# Fitting a nanobody to a charged and aromatic surface of SarZ

The site on the HTH-type transcriptional regulator SarZ, from Eubacteriales, posed a mixed chemical problem. Its largely helical surface set glutamates and a lysine among tyrosines and a histidine, so a binder had to accommodate charges that water solvates well while also covering flat rings.

The target sequence: MNTDALKLENQLCFPLYACAKEVVRKYKPFLDEIGITYTQYITMMVLWEHRSINVKTLGEYLYLDSGTLTPLLKKLEGMGLIKRRRLETDERNVIVDLTEQGEKLKLDAVGIPEKIGACISLEEEEAKTLYRILYKILKQ

The starting binder, a 116-residue nanobody: QVQLQESGGGLVQPGGSLRLSCAASGDIDDYISLGWYRQSPGKQRELVATIAFHGRKSHVYSVKGRFTISRENAKNAWYLQMNSLKPEDTGVYYCHAVDFLGRQSWGQGTQVTVSS

Here is the predicted structure of the unmutated complex.
């Protein structure tokens, strides 16, 4: 019986897991300066782009279920960065709105993508290939 | 740098429809994101819709259900179908593309006017 498939160095999934953790760790010194966590940061990125979005769609964009999203949004609302409201025409729809304070935070965050890019340097074709592979995996 | 050219703008009555097209000089498969922005008189340019490289479409709340972004790789183009147009949709519409290194390209803009 060949057990070489059980060796850690022979696993493709392990470096994917390790890289995901390392990428989040590399963000920490930059995000600590603006007072938010990585999951708060990716949530704010969606809101900086959309300004207003329903919670279901936000969860789809972030690959997060409601059990993770609800406490995350409650924290962001407590920080004054977002507000939640129900639609008058459909009470099942919770809308997340960017606040003025949340908009101002964007200015503090604008340099972070460049700083992370310097830490995780990829050529353009490598970046395109990695993006395709990652989203192929996420769709399965 | 890719060159982007919008077409399909014009004058339309409230409730009408328009279809904007963006033609790219380069291969649109080289972009992580393709999109449409608009700028109303006296306001800042704002996002309208995007389509990601892997196919996910995103529309801002004010146009959801009325506007639809789509892409056609064979024609190297993407589109914004605008239905149920309102006067507040009036503005200059720009197509927008972001490559896999984050570099942005913008079209010249096409005027959309919704007025009786």
């Amino acid at each position: 019986m060949n057990t070489d498939a059980l060796k850690l160095e022979n696993q493709l999934c392990f470096p994917l897991y390790a890289c995901a953790k390392e990428v989040v760790r590399k963000y920490k010194p930059f995000l600590d300066e603006i007072g938010i966590t990585y999951t708060q940061y990716i949530t704010m990125m969606v809101l900086w782009e959309h300004r207003s979005i329903n919670v279901k769609t936000l969860g789809e964009y972030l690959y997060l279920d409601s059990g993770t999203l609800t406490p995350l949004l409650k924290k962001l609302e407590g920080m004054g960065l977002i507000k939640r409201r129900r639609l008058e025409t459909d009470e099942r729809n919770v809308i997340v709105d960017l606040t003025e304070q949340g908009e101002k935070l964007k200015l503090d965050a604008v340099g972070i993508p460049e700083k992370i890019g310097a830490c995780i340097s990829l050529e353009e074709e490598e970046a395109k290939t990695l993006y395709r592979i990652l989203y192929k995996i996420l769709k399965q | 740098q890719v060159q982007l050219q919008e077409s399909g703008g014009g004058l339309v009555q409230p409730g009408g429809s328009l279809r904007l097209s963006c033609a790219a000089s380069g291969d649109i498969d080289d972009y992580i994101s393709l999109g449409w922005y608009r700028q109303s008189p006296g306001k800042q340019r704002e996002l309208v819709a995007t389509i990601a490289f892997h196919g996910r479409k995103s529309h801002v709340y004010s146009v959801k259900g009325r506007f639809t972004i789509s892409r056609e790789n064979a024609k190297n183009a993407w589109y914004l179908q605008m239905n149920s147009l309102k006067p507040e949709d009036t503005g200059v519409y720009y197509c927008h593309a972001v490559d896999f290194l984050g570099r942005q390209s913008w079209g010249q803009g096409t005027q959309v006017t919704v007025s009786s």

Residues are numbered sequentially along each chain, not by an antibody scheme. All structures and binding effects here were model predictions, and experiments might show something different.

At the start, the binder's I32, F53, H54 and F100 gathered around target Y131, while its D30 and R103 formed salt bridges with target K128 and E124, respectively. On a second patch, binder L47 lay against target E49, and binder R56 and S58 met the stretch from target H50 to Y63. Each round mutated the best design so far, the parent, and was judged against it.

## Round 1: F100Y+R103Y

As a result of F100Y+R103Y, predicted affinity fell sharply. In the parent's CDR3, F100 had packed against target A127, K128 and Y131, and R103 had paired with target E124. Tyrosine added a hydroxyl to the first and removed the positive charge from the second. The variant could not be placed reliably on the target, so its contacts were unknown. The lost ion pair was a plausible cause, but the two mutations could not be separated.

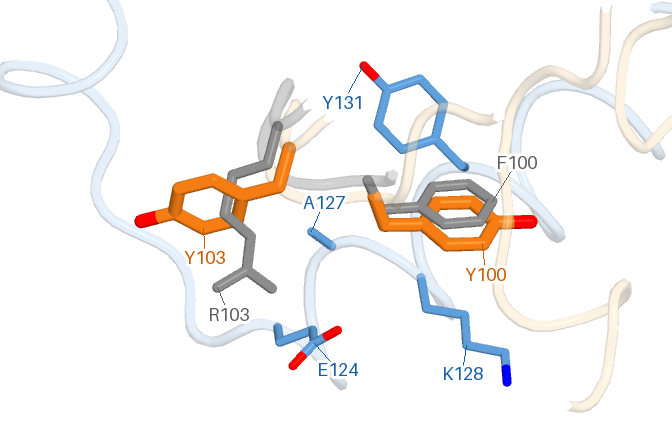
F100Y+R103Y beside target E124, A127, K128 and Y131, with old side chains in gray, new ones in orange and target residues in blue. These views use one predicted model apiece and draw its polar contacts as dashes; some don't hold up in repeat predictions, and the text doesn't count them.

## Round 2: D99V

With D99V, modelled binding weakened greatly. The CDR3 aspartate had sat close to target E124, like charge against like, and valine should have relieved that repulsion. Yet no dependable pose emerged. Perhaps a purely hydrophobic side chain suited the neighborhood of a carboxylate poorly, or it disturbed the loop.

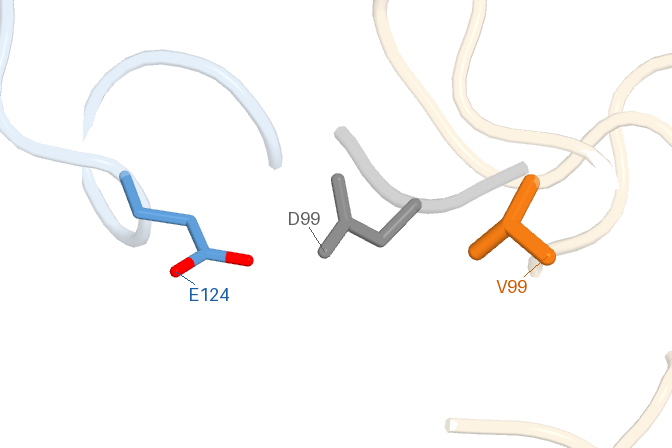
D99V beside target E124.

## Round 3: H54L+R103P

The model indicated that H54L+R103P severely weakened the interface. H54, in CDR2, had rested on target Y131 and Y135 and made a backbone hydrogen bond with target K139. Leucine took away its flat ring, while proline removed R103's charge and constrained the CDR3 backbone. Either could have mattered, and the binding geometry was too uncertain to tell. The starting design remained the parent.

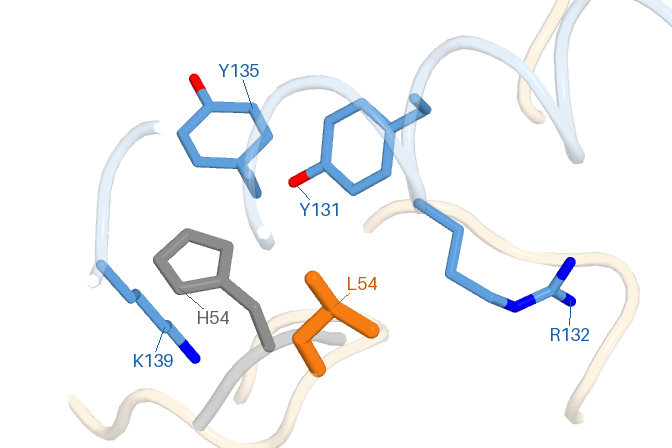
H54L beside target Y131, R132, Y135 and K139.

## Round 4: T50Y

As a result of T50Y, predicted affinity increased. The short CDR2 threonine had only grazed target E49, whereas tyrosine packed against that glutamate and hydrogen-bonded to it. The gain probably came from reach, since the ring could span the gap and bring a hydroxyl to a polar partner. T50Y was carried forward.

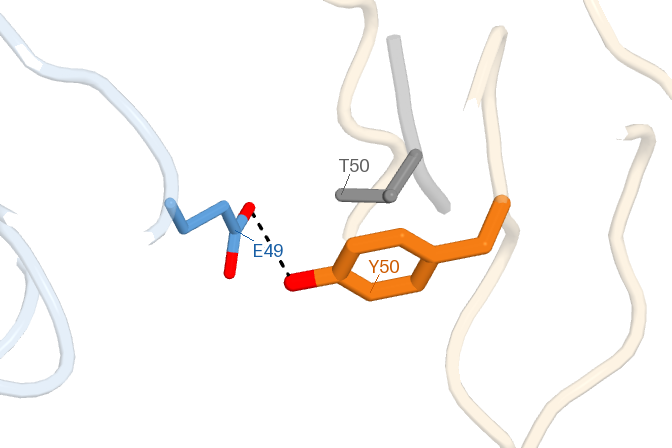
T50Y beside target E49.

## Round 5: I32Y+F100D

With I32Y+F100D, computed binding became far weaker. I32 in CDR1 and F100 in CDR3 had both leaned on target Y131, and the variant had no trustworthy pose. Aspartate replaced a hydrophobic ring with a negative charge not far from target E124, and tyrosine may have crowded the space that isoleucine had filled. Neither explanation was tested alone.

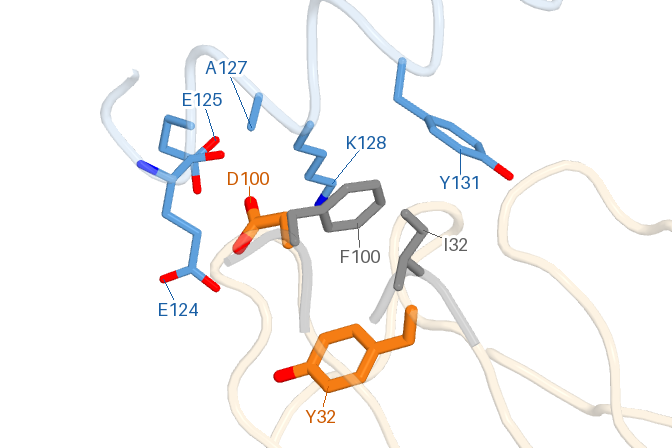
I32Y+F100D, laid onto the parent's pose, beside target E124, E125, A127, K128 and Y131.

## Round 6: D29Y+S58G

The model suggested that D29Y+S58G weakened the interface. In CDR1, Y29 kept the backbone hydrogen bond that D29 had made with target K128, though it gave up a negative charge near that lysine. In CDR2, S58 had been hydrogen-bonded to target E49 in this parent, while glycine only brushed target H50 and Y61. A new backbone hydrogen bond between binder H59 and target H50 apparently did not compensate, and both mutations were dropped.

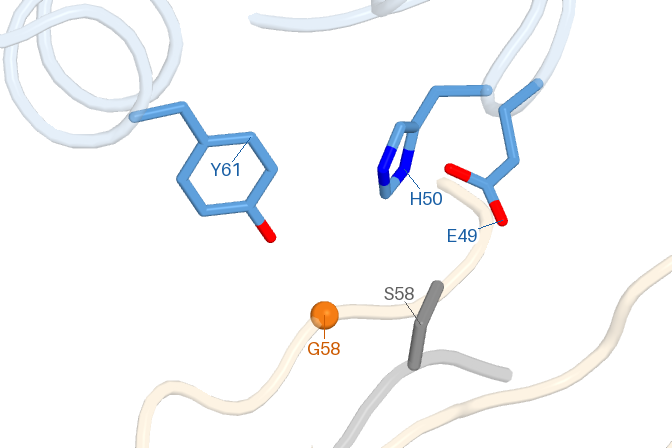
S58G beside target E49, H50 and Y61.

## Round 7: F53H+D99S

As a result of F53H+D99S, predicted affinity rose. Histidine at CDR2 position 53 stayed against target Y131 but lost phenylalanine's contact with target K128. Serine at 99 replaced the repulsion from target E124 with a hydrogen bond. Elsewhere, binder D29 gained a salt bridge with K128, and binder H54 and F100 gained backbone hydrogen bonds with Y131 and E124, respectively.

Unlike valine, serine removed the charge while remaining polar, an attractive explanation, although the credit belonged to the pair. Both mutations entered the parent.

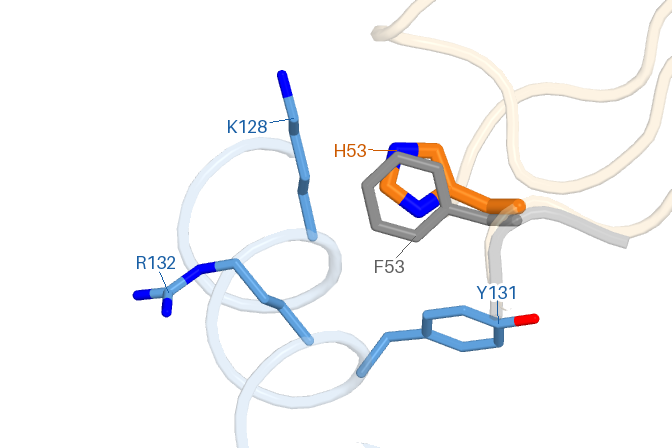
F53H beside target K128, Y131 and R132.

## Round 8: S58A+Q104P

With S58A+Q104P, modelled binding improved. Alanine gave up serine's hydrogen bond with target E49 and packed on target Y61, while CDR3 position 104 had no lasting contact before or after. Binder L47 settled against E49, and the binder's own Y61 against target S52. However, hydrogen bonds were lost from binder Y50 to E49 and from binder S99 and F100 to target E124.

That exchange did not clearly explain the gain, and proline may have helped indirectly by stiffening the end of CDR3. Both mutations were kept.

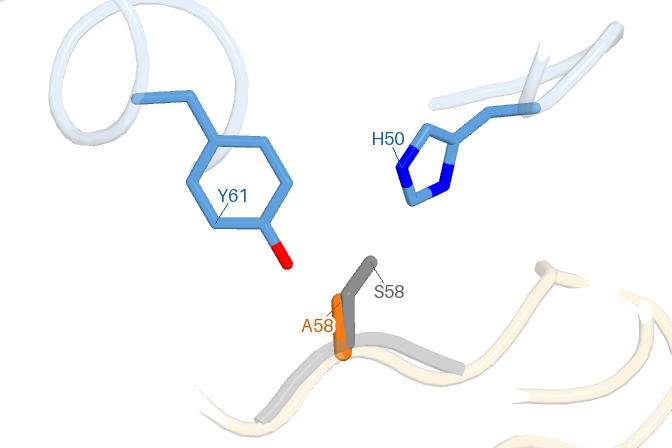
S58A beside target H50 and Y61, with the old binder laid onto the new pose.

## Round 9: A52R

The model indicated that A52R strengthened the interface. The CDR2 alanine had scarcely reached target Y131, but the long arginine formed a salt bridge with target E49. Binder Y50 also began to pack on and hydrogen-bond with target H50, while binder A58 lost its packing on target Y61. Giving the glutamate a countercharge, from a position that had done little, was the likely benefit. This variant became the parent.

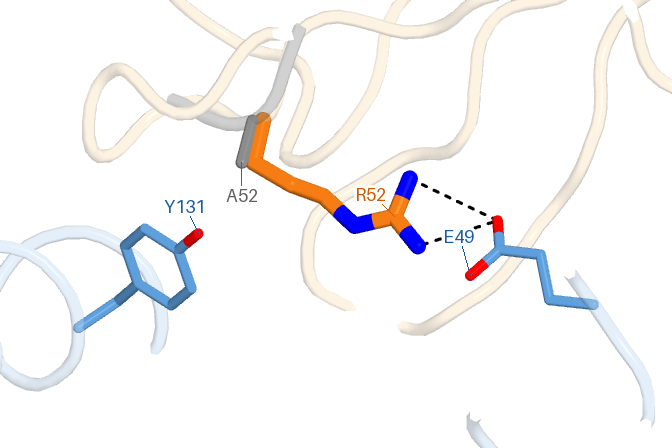
A52R beside target E49 and Y131.

## Round 10: Y50M

As a result of Y50M, predicted affinity dropped steeply. Tyrosine had covered target E49 and H50 and hydrogen-bonded to the latter, whereas methionine made only glancing contact with either. Taken with the original threonine, this suggested that neither a hydroxyl nor length was sufficient alone, and that the position benefited from a rigid ring with a polar tip.

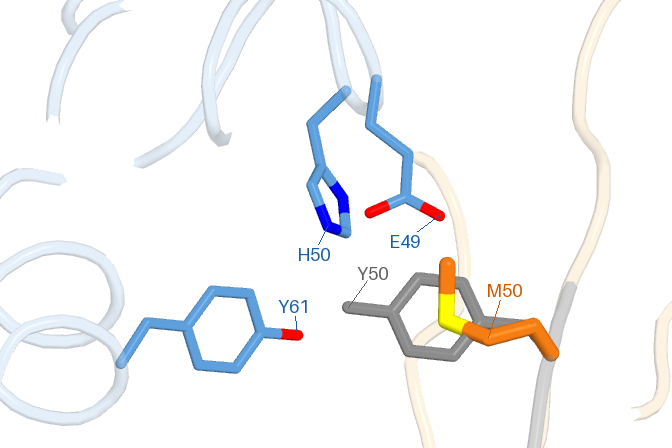
Y50M beside target E49, H50 and Y61.

## Round 11: H54M+F100Y

With H54M+F100Y, computed binding weakened markedly. Y100 preserved phenylalanine's packing on target A127, K128 and Y131. M54, however, hardly met Y131 and lost histidine's backbone hydrogen bond there, along with the packing on target Y135.

Binder Y50 switched its hydrogen bond from target H50 to E49, binder S99 regained its bond to target E124, and binder L101 reached A127. Binder D29 lost its salt bridge and L47 its packing. The local changes pointed more toward H54M, but did not clear F100Y.

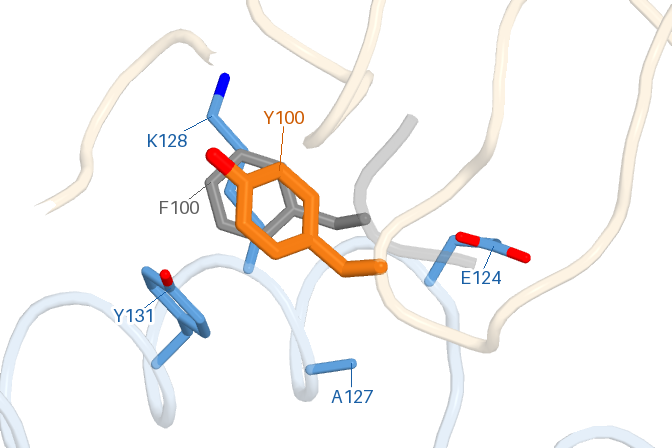
F100Y beside target E124, A127, K128 and Y131.

## Round 12: R52A+H53Q

The model suggested that R52A+H53Q greatly weakened the interface. Reverting to alanine removed the salt bridge with target E49, while glutamine still lay on target Y131 as histidine had. Binder Y50 lost its hold on target H50, and binder D29 its ion pair with target K128. This agreed with arginine's benefit in round 9, although glutamine may have added to the cost.

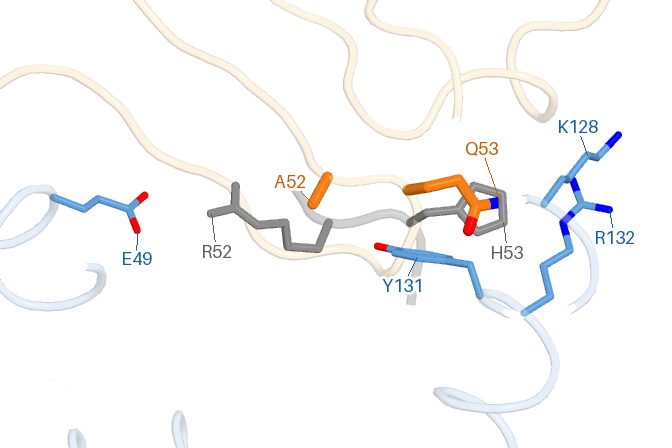
R52A+H53Q beside target E49, K128, Y131 and R132.

## Round 13: R56F

As a result of R56F, predicted affinity decreased substantially. The CDR2 arginine had packed on target Y61, but phenylalanine found no stable partner, and a new hydrogen bond from binder H54 to target Y131 did not offset the loss. Arginine's flexible reach and positive charge probably suited a tyrosine ring next to the acidic target E60 better than a shorter, neutral side chain did.

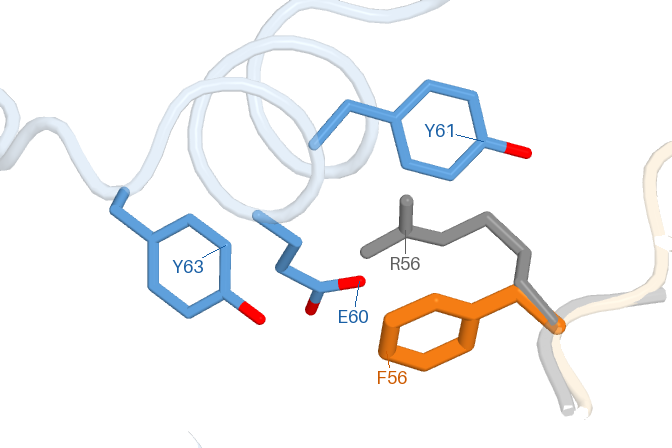
R56F beside target E60, Y61 and Y63.

## Round 14: H54E+F100G

With H54E+F100G, modelled binding became much weaker. The pair removed both the binder ring lying on target Y131 and Y135 and the one covering target A127, K128 and Y131. No credible pose remained. Glutamate was presumably a poor partner for aromatic faces, and glycine offered no side chain to pack, but their separate costs were unknown.

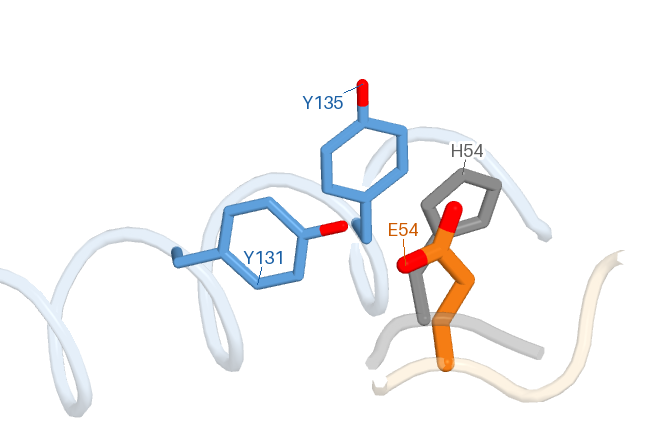
H54E, laid onto the parent's pose, beside target Y131 and Y135.

## Round 15: S99T

The model indicated that S99T left the interface about as strong as before. Serine by now only skimmed target E124, and threonine did the same. Because threonine resembles valine in shape, its tolerance hinted that polarity mattered more than branching here, although valine had been tried in a different parent. Serine was retained.

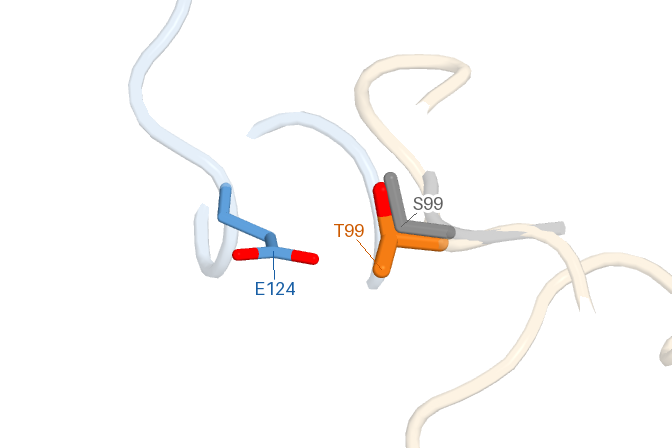
S99T beside target E124.

## The final design

The best design came from round 9 and carried T50Y+A52R+F53H+S58A+D99S+Q104P. It was predicted to bind far better than the start, with a confidently modelled interface.

Its sequence: QVQLQESGGGLVQPGGSLRLSCAASGDIDDYISLGWYRQSPGKQRELVAYIRHHGRKAHVYSVKGRFTISRENAKNAWYLQMNSLKPEDTGVYYCHAVSFLGRPSWGQGTQVTVSS

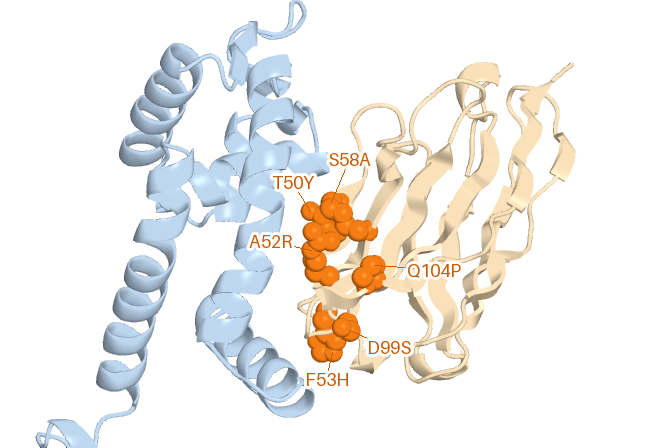
The whole final complex, with the target in pale blue, the binder in pale orange and side chains that differ from the start as orange spheres.

## What this target wants from a binder

The clearest preferences, each backed by a single mutation, lay in CDR2. The predictions favored tyrosine at binder position 50 against target E49 and H50, arginine at 52 to pair with E49, and arginine at 56 on target Y61. Methionine at 50 and phenylalanine at 56 were strongly disfavored.

Around target Y131, the favored design packed I32, H53, H54 and F100, with the last two extending to target Y135 and A127, respectively. Charges were matched alongside, binder D29 and D30 with target K128, and binder R103 with target E124, on which L101 also packed. Every variant that replaced H54, F100 or R103 was predicted to bind far worse, so the predictions favored keeping them, though each was changed only together with another residue.

At binder position 99, beside E124, the predictions leaned toward a small, neutral hydroxyl side chain and away from valine. A58 and P104 were favored only as a pair. Overall, the modelled site rewarded rings against its rings and opposite charges against its charges, and generally penalized trading either for plain hydrophobic bulk.